# An antibody Fv against a DUF669 protein

The target is a DUF669 domain-containing protein from Dorea longicatena, possibly just one domain of it.

Target sequence: MLLQKLKAGIYTGKIKTYNTRRSNRTGLTYLNLTVTIKANGQKVDFQKSYCLDPGKNMDIIEIMEAVDGVDVDEEADFEKLYNHFFKVSIVYNKLGQPFIAELQVAEDFEVEEEDLF

The site centers on a helical face bearing Met58, Ile61, Met64 and Glu65. To one side lie Arg22, Thr29 and the loop from Leu52 to Gly55; to the other is an acidic loop running from Val70 to Ala76.

Starting antibody: VH: EVQLVQSGAEVKKPGESLKISCKGSGYTTDYASFHWVRQAPGQRLEWMGSILTSNGKPAYNQKFKDRFVFSLDTSVSTAYLQISSLKAEDTAVYYCARHSFMLRVYWGQGTTVTVSS VL: DIQMTQSPSSVSASVGDRVTITCSASQGISRFLNWYQQKPGKAPKLLIYHARRLKSGVPSRFSGSGSGTDFTLTISSLQPEDFATYYCQYIFSGILTFGGGTKLEIK

Structure prediction before any mutation:
């Protein structure tokens, strides 16, 4: 039986799925990601959301510029997220629950063989 | 391609009101903003403020917090600038601009407003 | 609250000259700076986005460079149709910030 707690730190991850959804409360649109990391030989899923509306979207803009390349049109192609590995920063909240603090596109040289899925 | 078509030129007297329209086409997303920018004769571009397309929330440059109202009619893809109690100093070309995701901005052709006795 | 300082405020140059216009941000904005050309009586026209990317249909004599706080627009061989005012522009927290503009006069 494996009971080892996931350590805070940086992991290699892949996007498992995404959706876009408008919040009924605020009217703002969010990109919701399910991100899979490999930790202790096991795959673990995390959720990460980014606001897409102007004024709150700089983090996701940097990600999309890195994955969408030089042919970026006015609308981003979120399908291209599936083509990359990510550096996934895992931290703990005050309730002891792990979450993604930061997501960055990994360069090929930043992905180690032991992290491959 | 993104296109913004503004309503025609206006000639007004001090104290009157007007409403400039900006009809957009060529995009499918609603997580953007419309910006209003004015340019008085011989002057540089001056940002007046913006309105989010997703929830209709405006943000005004402090200089334009009085007499200027931004609004949207999403059913016809149109942004509006309403100016009340017109003054001679409001004589300018008024541009709408749409800020799309990925930090690109597309401009309308401008609406010339002349306020004279 | 990012201030954009654009220089020079005006420049006079001959056809065929190389012209350089600079824009400095009061704090780092990564590469998220745009360059516009505006001719009298017309709306601004996007030339360069994300500091270095040439918009489709813009002549290759235009180029952009820089990241962080210091950015440059270069016209490698000035043409008569390049007479215009040039602006740098950045969006921060939903606010469009323009540089003061550079008027390019061709002699």
């Amino acid at each position: 039986m494996l009971l080892q707690k996931l350590k805070a730190g940086i992991y290699t991850g892949k996007i498992k799925t995404y959706n876009t959804r408008r919040s009924n409360r605020t009217g703002l649109t969010y990109l919701n990601l399910t991100v899979t990391i490999k930790a202790n030989g096991q795959k673990v899923d995390f959720q990460k959301s980014y606001c897409l509306d102007p004024g709150k979207n700089m983090d996701i803009i940097e990600i999309m510029e890195a994955v969408d390349g030089v042919d970026v049109d006015e609308e981003a192609d979120f399908e291209k997220l599936y083509n990359h590995f990510f550096k996934v920063s895992i931290v703990y909240n005050k309730l002891g629950q792990p979450f993604i603090a930061e997501l960055q596109v990994a360069e090929d040289f930043e992905v180690e063989e032991e992290d491959l899925f | 391609e993104v296109q913004l078509v503004q309503s025609g030129a206006e000639v007004k007297k001090p104290g009157e009101s007007l409403k400039i329209s900006c009809k957009g086409s060529g995009y499918t997303t609603d997580y953007a903003s419309f910006h209003w920018v004015r340019q008085a004769p011989g002057q540089r571009l001056e940002w007046m403020g913006s309105i989010l397309t997703s929830n209709g929330k405006p943000a005004y440059n402090q200089k334009f917090k009085d007499r200027f109202v931004f609004s949207l009619d999403t059913s016809v893809s149109t942004a509006y600038l309403q100016i009340s109690s017109l003054k001679a100093e409001d004589t300018a070309v008024y541009y709408c601009a749409r800020h799309s995701f990925m930090l690109r901005v597309y401009w309308g052709q401008g609406t010339t407003v002349t306020v004279s006795s | 609250d990012i201030q954009m300082t654009q220089s020079p405020s005006s420049v006079s140059a001959s056809v065929g000259d190389r012209v350089t216009i600079t824009c400095s941000a009061s704090q780092g904005i990564s590469r998220f700076l745009n360059w516009y050309q505006q001719k009298p009586g017309k709306a601004p026209k996007l030339l360069i986005y994300h500091a270095r990317r040439l918009k489709s249909g813009v002549p290759s004599r235009f180029s952009g460079s820089g990241s962080g706080t210091d950015f440059t627009l270069t016209i490698s061989s000035l043409q008569p149709e390049d007479f215009a005012t040039y602006y740098c522009q950045y969006i921060f927290s939903g606010i469009l910030t323009f540089g003061g503009g550079t008027k390019l006069e061709i002699k």

Antibody residues always carry VH or VL, and all others belong to the target. Numbering runs sequentially along each chain. A script picks the swaps and applies them to the working design, the best so far. Every structure and effect here is a model's prediction, plausible but untested by experiment.

## The helical face and its edges

Problem: What does VL R53F do in CDR-L2?

Solution: The design ranks about the same, so the working design stands. VL Arg53 forms a salt bridge with Glu65 and a hydrogen bond to the Gly69 backbone, while phenylalanine keeps only the packing against Val70. Those polar contacts seem dispensable, perhaps because VL Arg31 and VL His50 also engage Glu65.

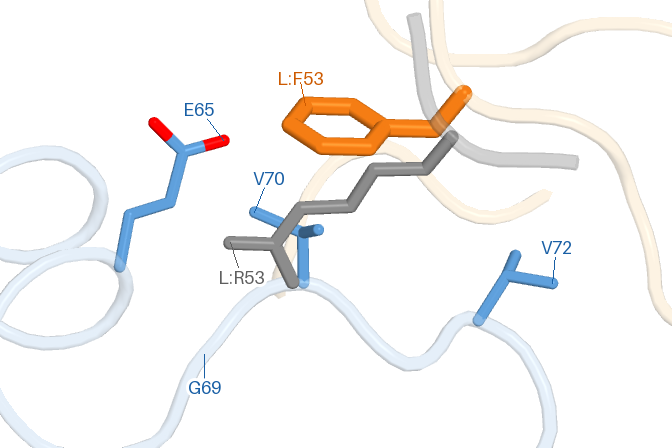
VL R53F beside Glu65, Gly69 and Val70, with the old side chain gray, the new one orange and target residues blue. In every panel, a dashed line is a polar contact in that particular model; the text follows the consensus of the predictions, so the two can differ.

Problem: How does VH Y31F, which removes a hydroxyl from CDR-H1, fare?

Solution: It ranks lower, and tyrosine stays. Both rings rest against Thr29, Leu52 and Asp53, so the local contacts leave the drop unexplained. Farther away, VH Leu103 loses touch with Met58.

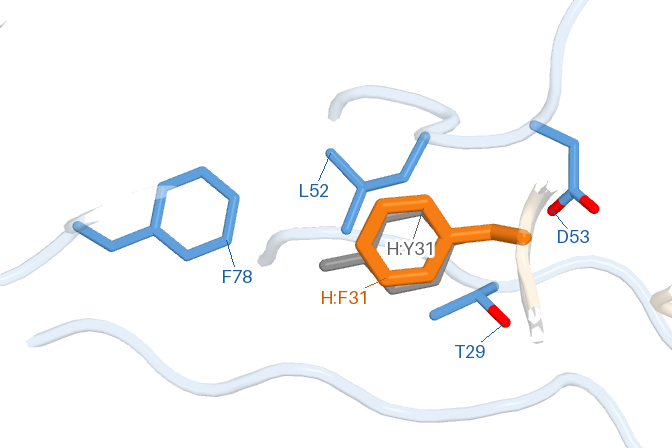
VH Y31F with Thr29, Leu52 and Asp53.

Problem: What comes of trading one positive residue for another with VL R31K in CDR-L1?

Solution: Predicted affinity rises, and this becomes the working design. Lysine keeps the salt bridge to Glu65 and also packs against it. Contacts with the acidic loop shift too: VL Lys55 pairs with Asp73, while VH Arg98 releases Glu74. The benefit may therefore extend beyond the swapped side chain.

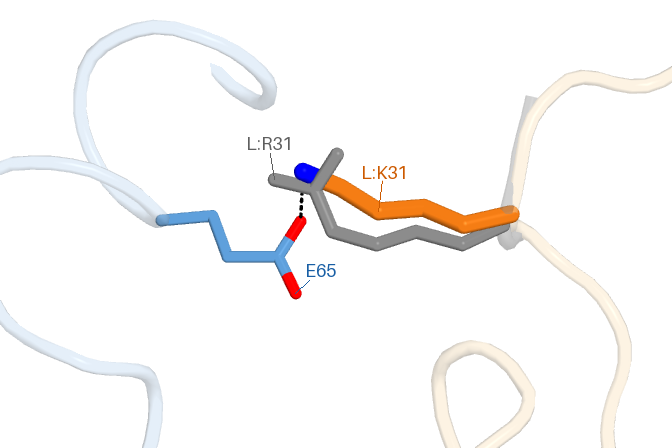
VL R31K with Glu65.

Problem: Next door, what is the effect of VL F32I?

Solution: The swap is predicted to be damaging and is dropped. VL Phe32 spans Met58, Ile61 and Glu62, whereas isoleucine reaches only Met58. A broad ring probably covers this stretch of helix better than a short, branched side chain.

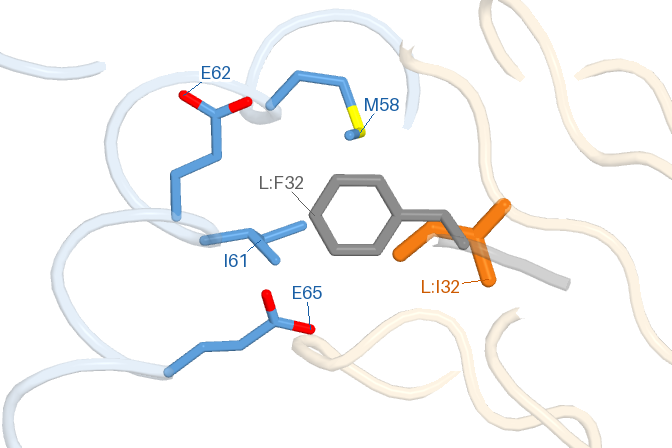
VL F32I with Met58, Ile61 and Glu62.

Problem: Does VL L96M in CDR-L3 make a difference?

Solution: The design ranks lower, so leucine remains. Neither residue holds a lasting contact with the target, yet VH Met102 loses Ile61, and VH Arg104 and VH Tyr106 lose hydrogen bonds to the acidic loop's backbone. VL Leu96 may help position CDR-H3 from behind.

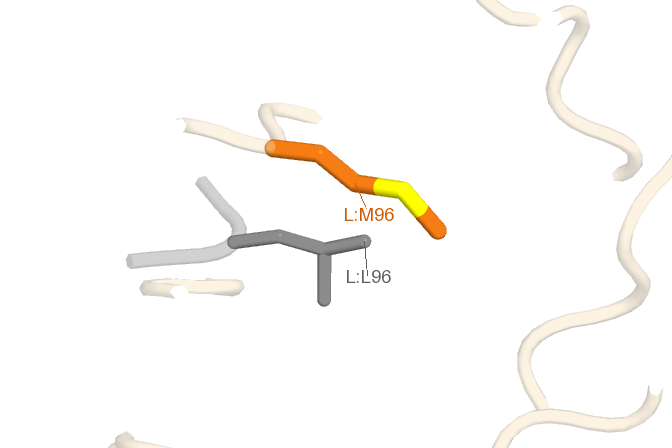
VL L96M, with no target residue close enough to show.

## The VH loops and their surroundings

Problem: What happens when CDR-H3 takes VH S100D and VH V105P together?

Solution: The pair ranks higher and joins the working design. Neither original residue binds the target steadily; afterwards, VH Asp100 only grazes Pro54 and VH Pro105 still makes no stable contact. Elsewhere, VH Leu103 gains packing on Pro54, and VH Ser54 a hydrogen bond to Thr29. Proline restricts the backbone, so a better-shaped loop is plausible, but the two contributions cannot be separated.

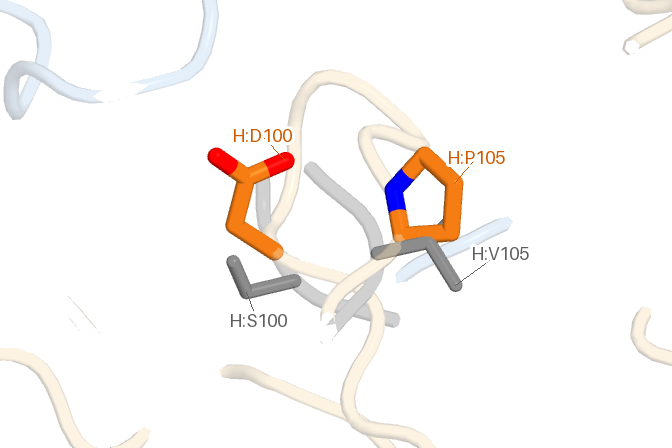
VH S100D and VH V105P, with no target residue near enough to draw.

Problem: How does VH F101V fare alongside the reversion VH D100S?

Solution: Predicted affinity falls sharply, and both are discarded. VH Phe101 nestles among Leu52, Ile60, Met64, Ala76 and Phe78, but valine retains only Leu52. The serine gives up just a glancing contact with Pro54. An underfilled hydrophobic pocket is the likeliest cause, although the reversion may add to the loss.

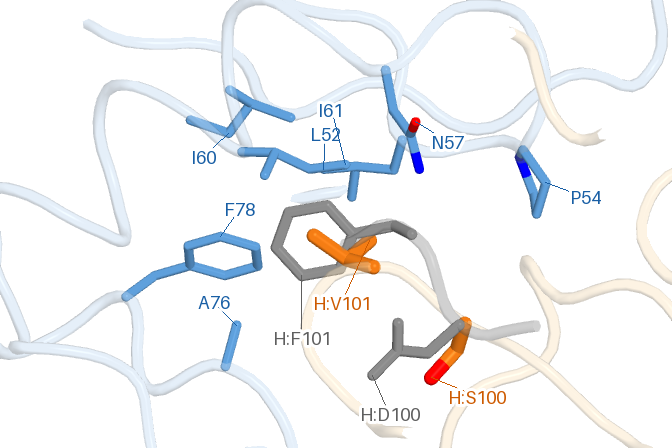
VH F101V and VH D100S near Leu52, Pro54, Ile60, Ala76 and Phe78.

Problem: What does VH S54F bring to CDR-H2?

Solution: It ranks lower, leaving serine in place. VH Ser54 hydrogen-bonds to Thr29 and Asp53. Phenylalanine instead lies against Gly27, Leu28 and Asp53, with its backbone bonding to Arg22, and neighboring VH Asn55 loses Thr26 and Gly27. The added bulk apparently fails to repay the lost polar contacts.

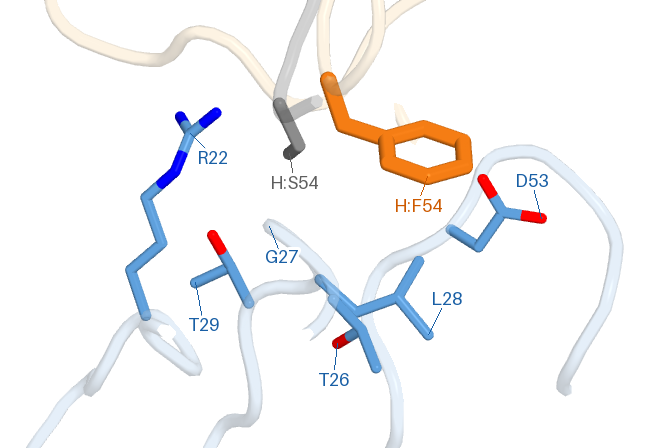
VH S54F with Arg22, Gly27, Leu28, Thr29 and Asp53.

Problem: Where does combining VH D30E with VL F32L lead?

Solution: The combination is predicted to be damaging and is set aside. Glutamate keeps the charge of VH Asp30 but loses its salt bridge to Arg22. VL Leu32 holds Met58 and lets go of Ile61, echoing the earlier isoleucine. Either swap could contribute.

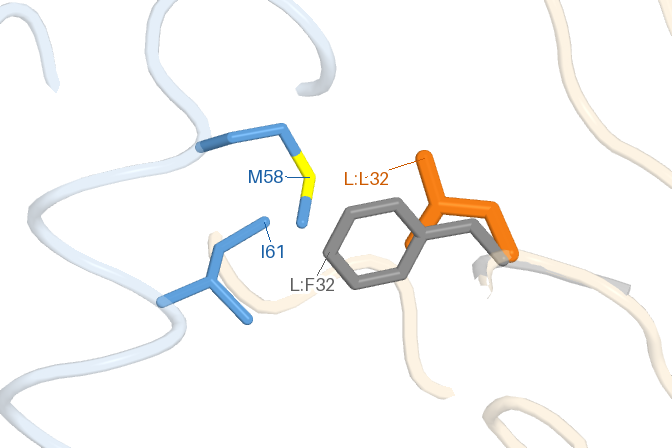
VL F32L with Met58 and Ile61.

Problem: What about VH D30N with VH H99I?

Solution: These are predicted to be tolerated, but without a gain the working design stays. The neutral asparagine loses the Arg22 salt bridge, while isoleucine, like histidine, merely brushes Pro54. That bridge thus looks nonessential, which points toward VL F32L as the previous design's weakness.

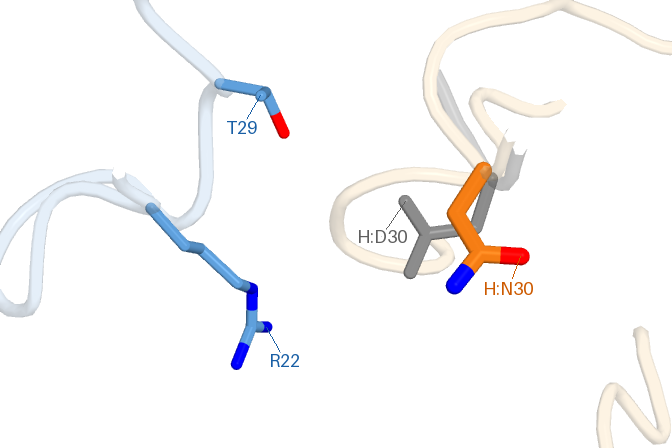
VH D30N with Arg22 and Thr29.

Problem: How does CDR-H3 respond to VH D100Q plus VH L103E?

Solution: The design ranks far lower, and neither swap is kept. VH Leu103 packs against Pro54, Met58 and Ile61, while glutamate finds no steady partner. VH Gln100 loses the faint Pro54 contact, and VH Phe101 slips off Phe78. A negative charge probably suits this greasy patch on an acidic target poorly, though it is not tested alone.

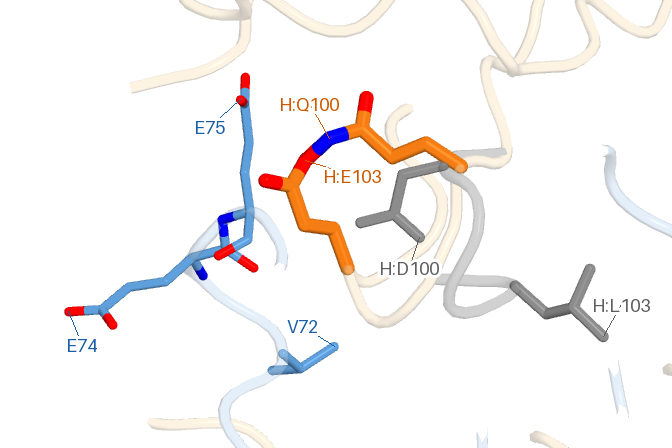
VH L103E and VH D100Q near Val72, Glu74 and Glu75, with the old binder laid onto the new pose.

Problem: What follows from VH L52N in CDR-H2 and VL I91V in CDR-L3?

Solution: Predicted affinity rises, and both enter the working design. VH Leu52 only skims Leu28, Asp53 and Pro54, whereas asparagine hydrogen-bonds to Asp53. VH Ser54 gives up its bonds to Asp53 and Thr29, and VH Val2 picks up Asp73 and Glu74. VL position 91 has no steady target contact either way. The amide seems a good match for Asp53, but an indirect role for the valine remains possible.

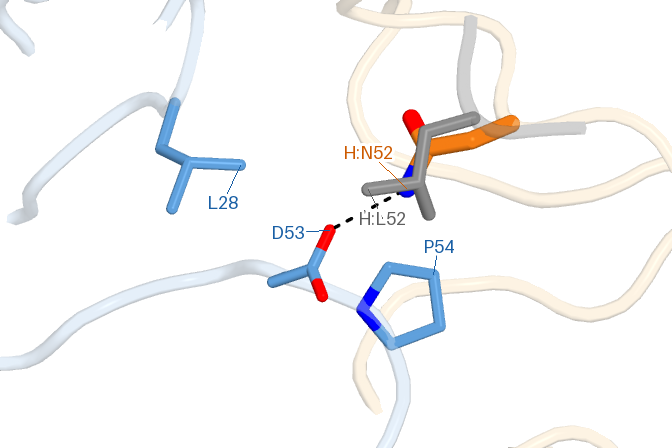
VH L52N with Leu28, Asp53 and Pro54.

## CDR-H3, the helix and the acidic loop

Problem: What is the result of VH M102L with VL S93D?

Solution: The design ranks lower and is dropped. VH Met102 lies across Ile61, Met64 and Glu65; leucine keeps the first two and trades Glu65 for Val70. VL Asp93 just approaches Lys56, where serine had no stable contact. VH Val2 also leaves Asp73 and Glu74. The cost cannot be assigned to one swap.

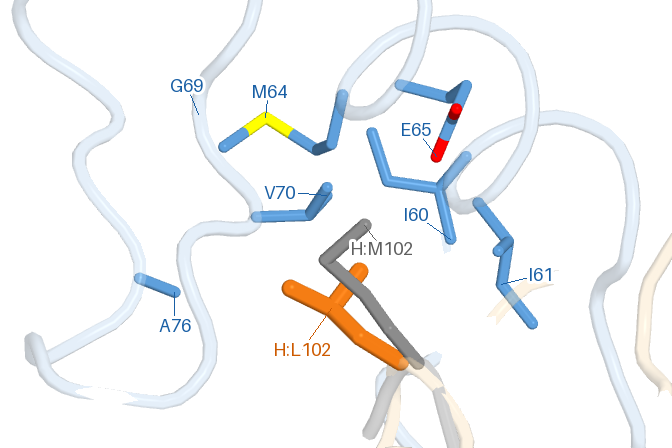
VH M102L with Ile61, Met64, Glu65 and Val70.

Problem: And if VH M102L is paired with VH D30N?

Solution: Predicted affinity falls, so the working design holds. Leucine again loses Glu65, and VH position 30 only grazes the target with either residue. VH Thr29 loses its hydrogen bonds to Glu75. Since VH D30N was tolerated in an earlier pairing, suspicion leans toward the leucine.

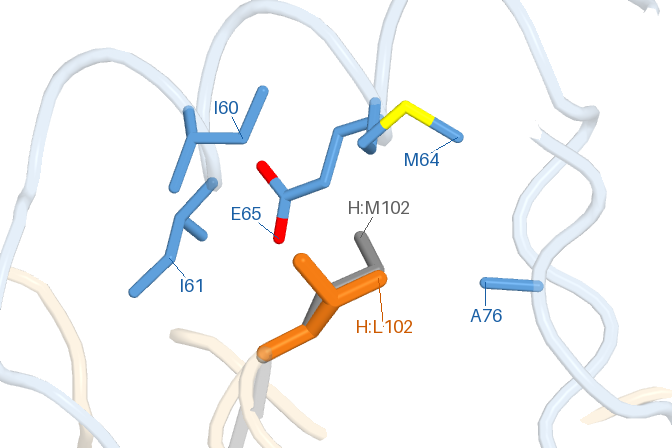
VH M102L, from the pairing with VH D30N, beside Ile61, Met64 and Glu65.

Problem: How does VH M102L fare with VH T29W in CDR-H1?

Solution: The ranking is essentially unchanged, and the pair is not adopted. Tryptophan forfeits the threonine's hydrogen bonds to Glu75 and makes no lasting contact, while leucine holds only Ile61 and Met64. Regained contacts, from VH Ser33 to Pro54 and VH Ser54 to Asp53, may compensate. Any cost of the leucine seems to depend on context.

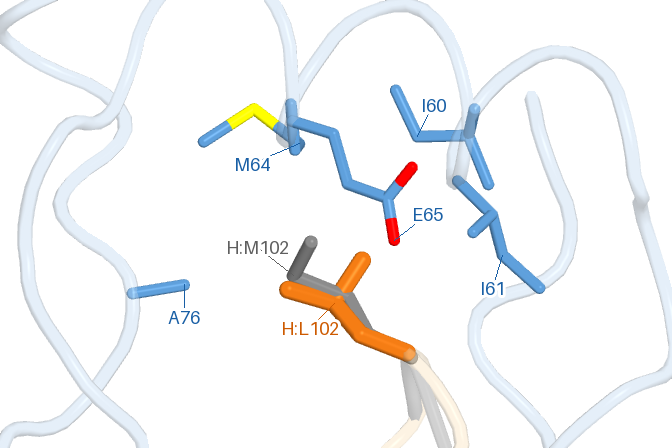
VH M102L, from the pairing with VH T29W, beside Ile61, Met64 and Glu65.

Problem: What do VH M102L and VL F32I do together?

Solution: They rank lower, and both are left behind. VH Leu102 exchanges Glu65 for Val70, and VL Ile32 keeps Met58 but loses Ile61. VL F32I was already damaging alone, so this says little about the leucine.

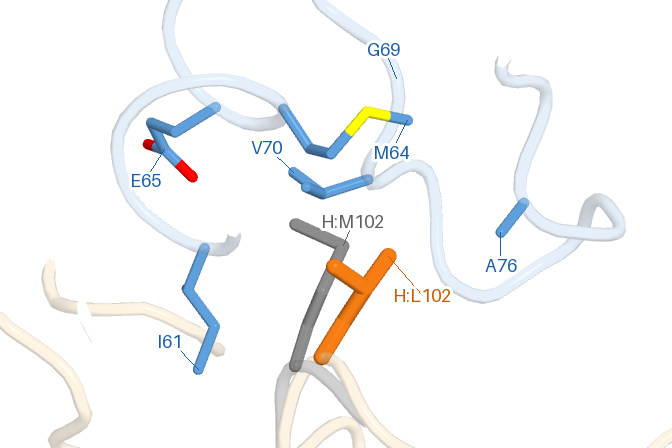
VH M102L, from the pairing with VL F32I, beside Ile61, Met64, Glu65 and Val70.

Problem: What happens with VH L103I and the framework swap VL Y49P?

Solution: The pair is predicted to be severely damaging, and the working design stands. VH Ile103 keeps Gly55 and trades Pro54 for Met58 and Ile61. VL Tyr49 hydrogen-bonds to Asp71 and packs on Val72; proline touches Val70 and Val72 but loses that bond, and VL Ser56 loses its own bond to Asp71. Proline may distort the framework beside the acidic loop, though the isoleucine could share the blame.

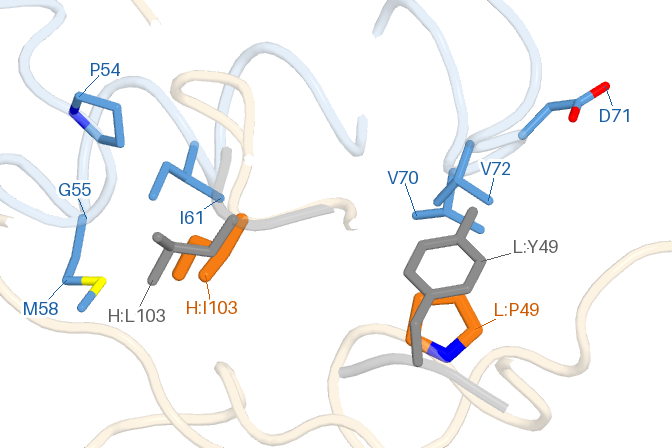
VH L103I and VL Y49P with Pro54, Gly55, Met58, Ile61, Val70, Asp71 and Val72.

## What this target wants

The best design carries VH L52N, VH S100D, VH V105P, VL R31K and VL I91V. It ranks far above the start, with a confidently predicted interface.

Final antibody: VH: EVQLVQSGAEVKKPGESLKISCKGSGYTTDYASFHWVRQAPGQRLEWMGSINTSNGKPAYNQKFKDRFVFSLDTSVSTAYLQISSLKAEDTAVYYCARHDFMLRPYWGQGTTVTVSS VL: DIQMTQSPSSVSASVGDRVTITCSASQGISKFLNWYQQKPGKAPKLLIYHARRLKSGVPSRFSGSGSGTDFTLTISSLQPEDFATYYCQYVFSGILTFGGGTKLEIK

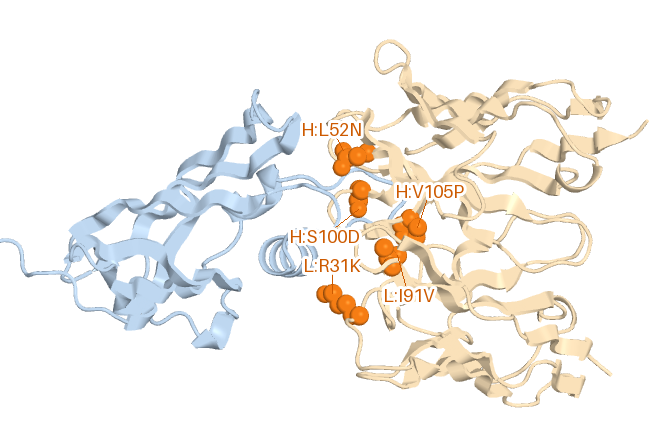
The final complex, with the target pale blue, the binder pale orange and side chains that differ from the start as orange spheres.

The predictions favor a hydrophobic center. VH Phe101 fills the pocket lined by Leu52, Met64, Ala76 and Phe78, and VL Phe32 covers Met58 and Ile61; both positions appear to need a large ring. VH Met102 on the helix and VH Leu103 by Pro54 complete the patch, and no design replacing either ranks higher.

Around that center, the model favors polar partners for acidic residues: VL Lys31 for Glu65, VH Asn52 for Asp53 and VL Tyr49 for Asp71, with VH Arg104 and VL Lys55 also holding the acidic loop. It prefers tyrosine at VH 31 and serine at VH 54. Residues with little or no target contact count too, including VL Leu96 and the pair VH Asp100 and VH Pro105.

The predictions argue against shrinking the central rings or adding bulk at VH 54 and, on evidence from paired swaps, against a negative charge at VH 103 or proline at VL 49. The salt bridges from VH Asp30 and VL Arg53 look more negotiable.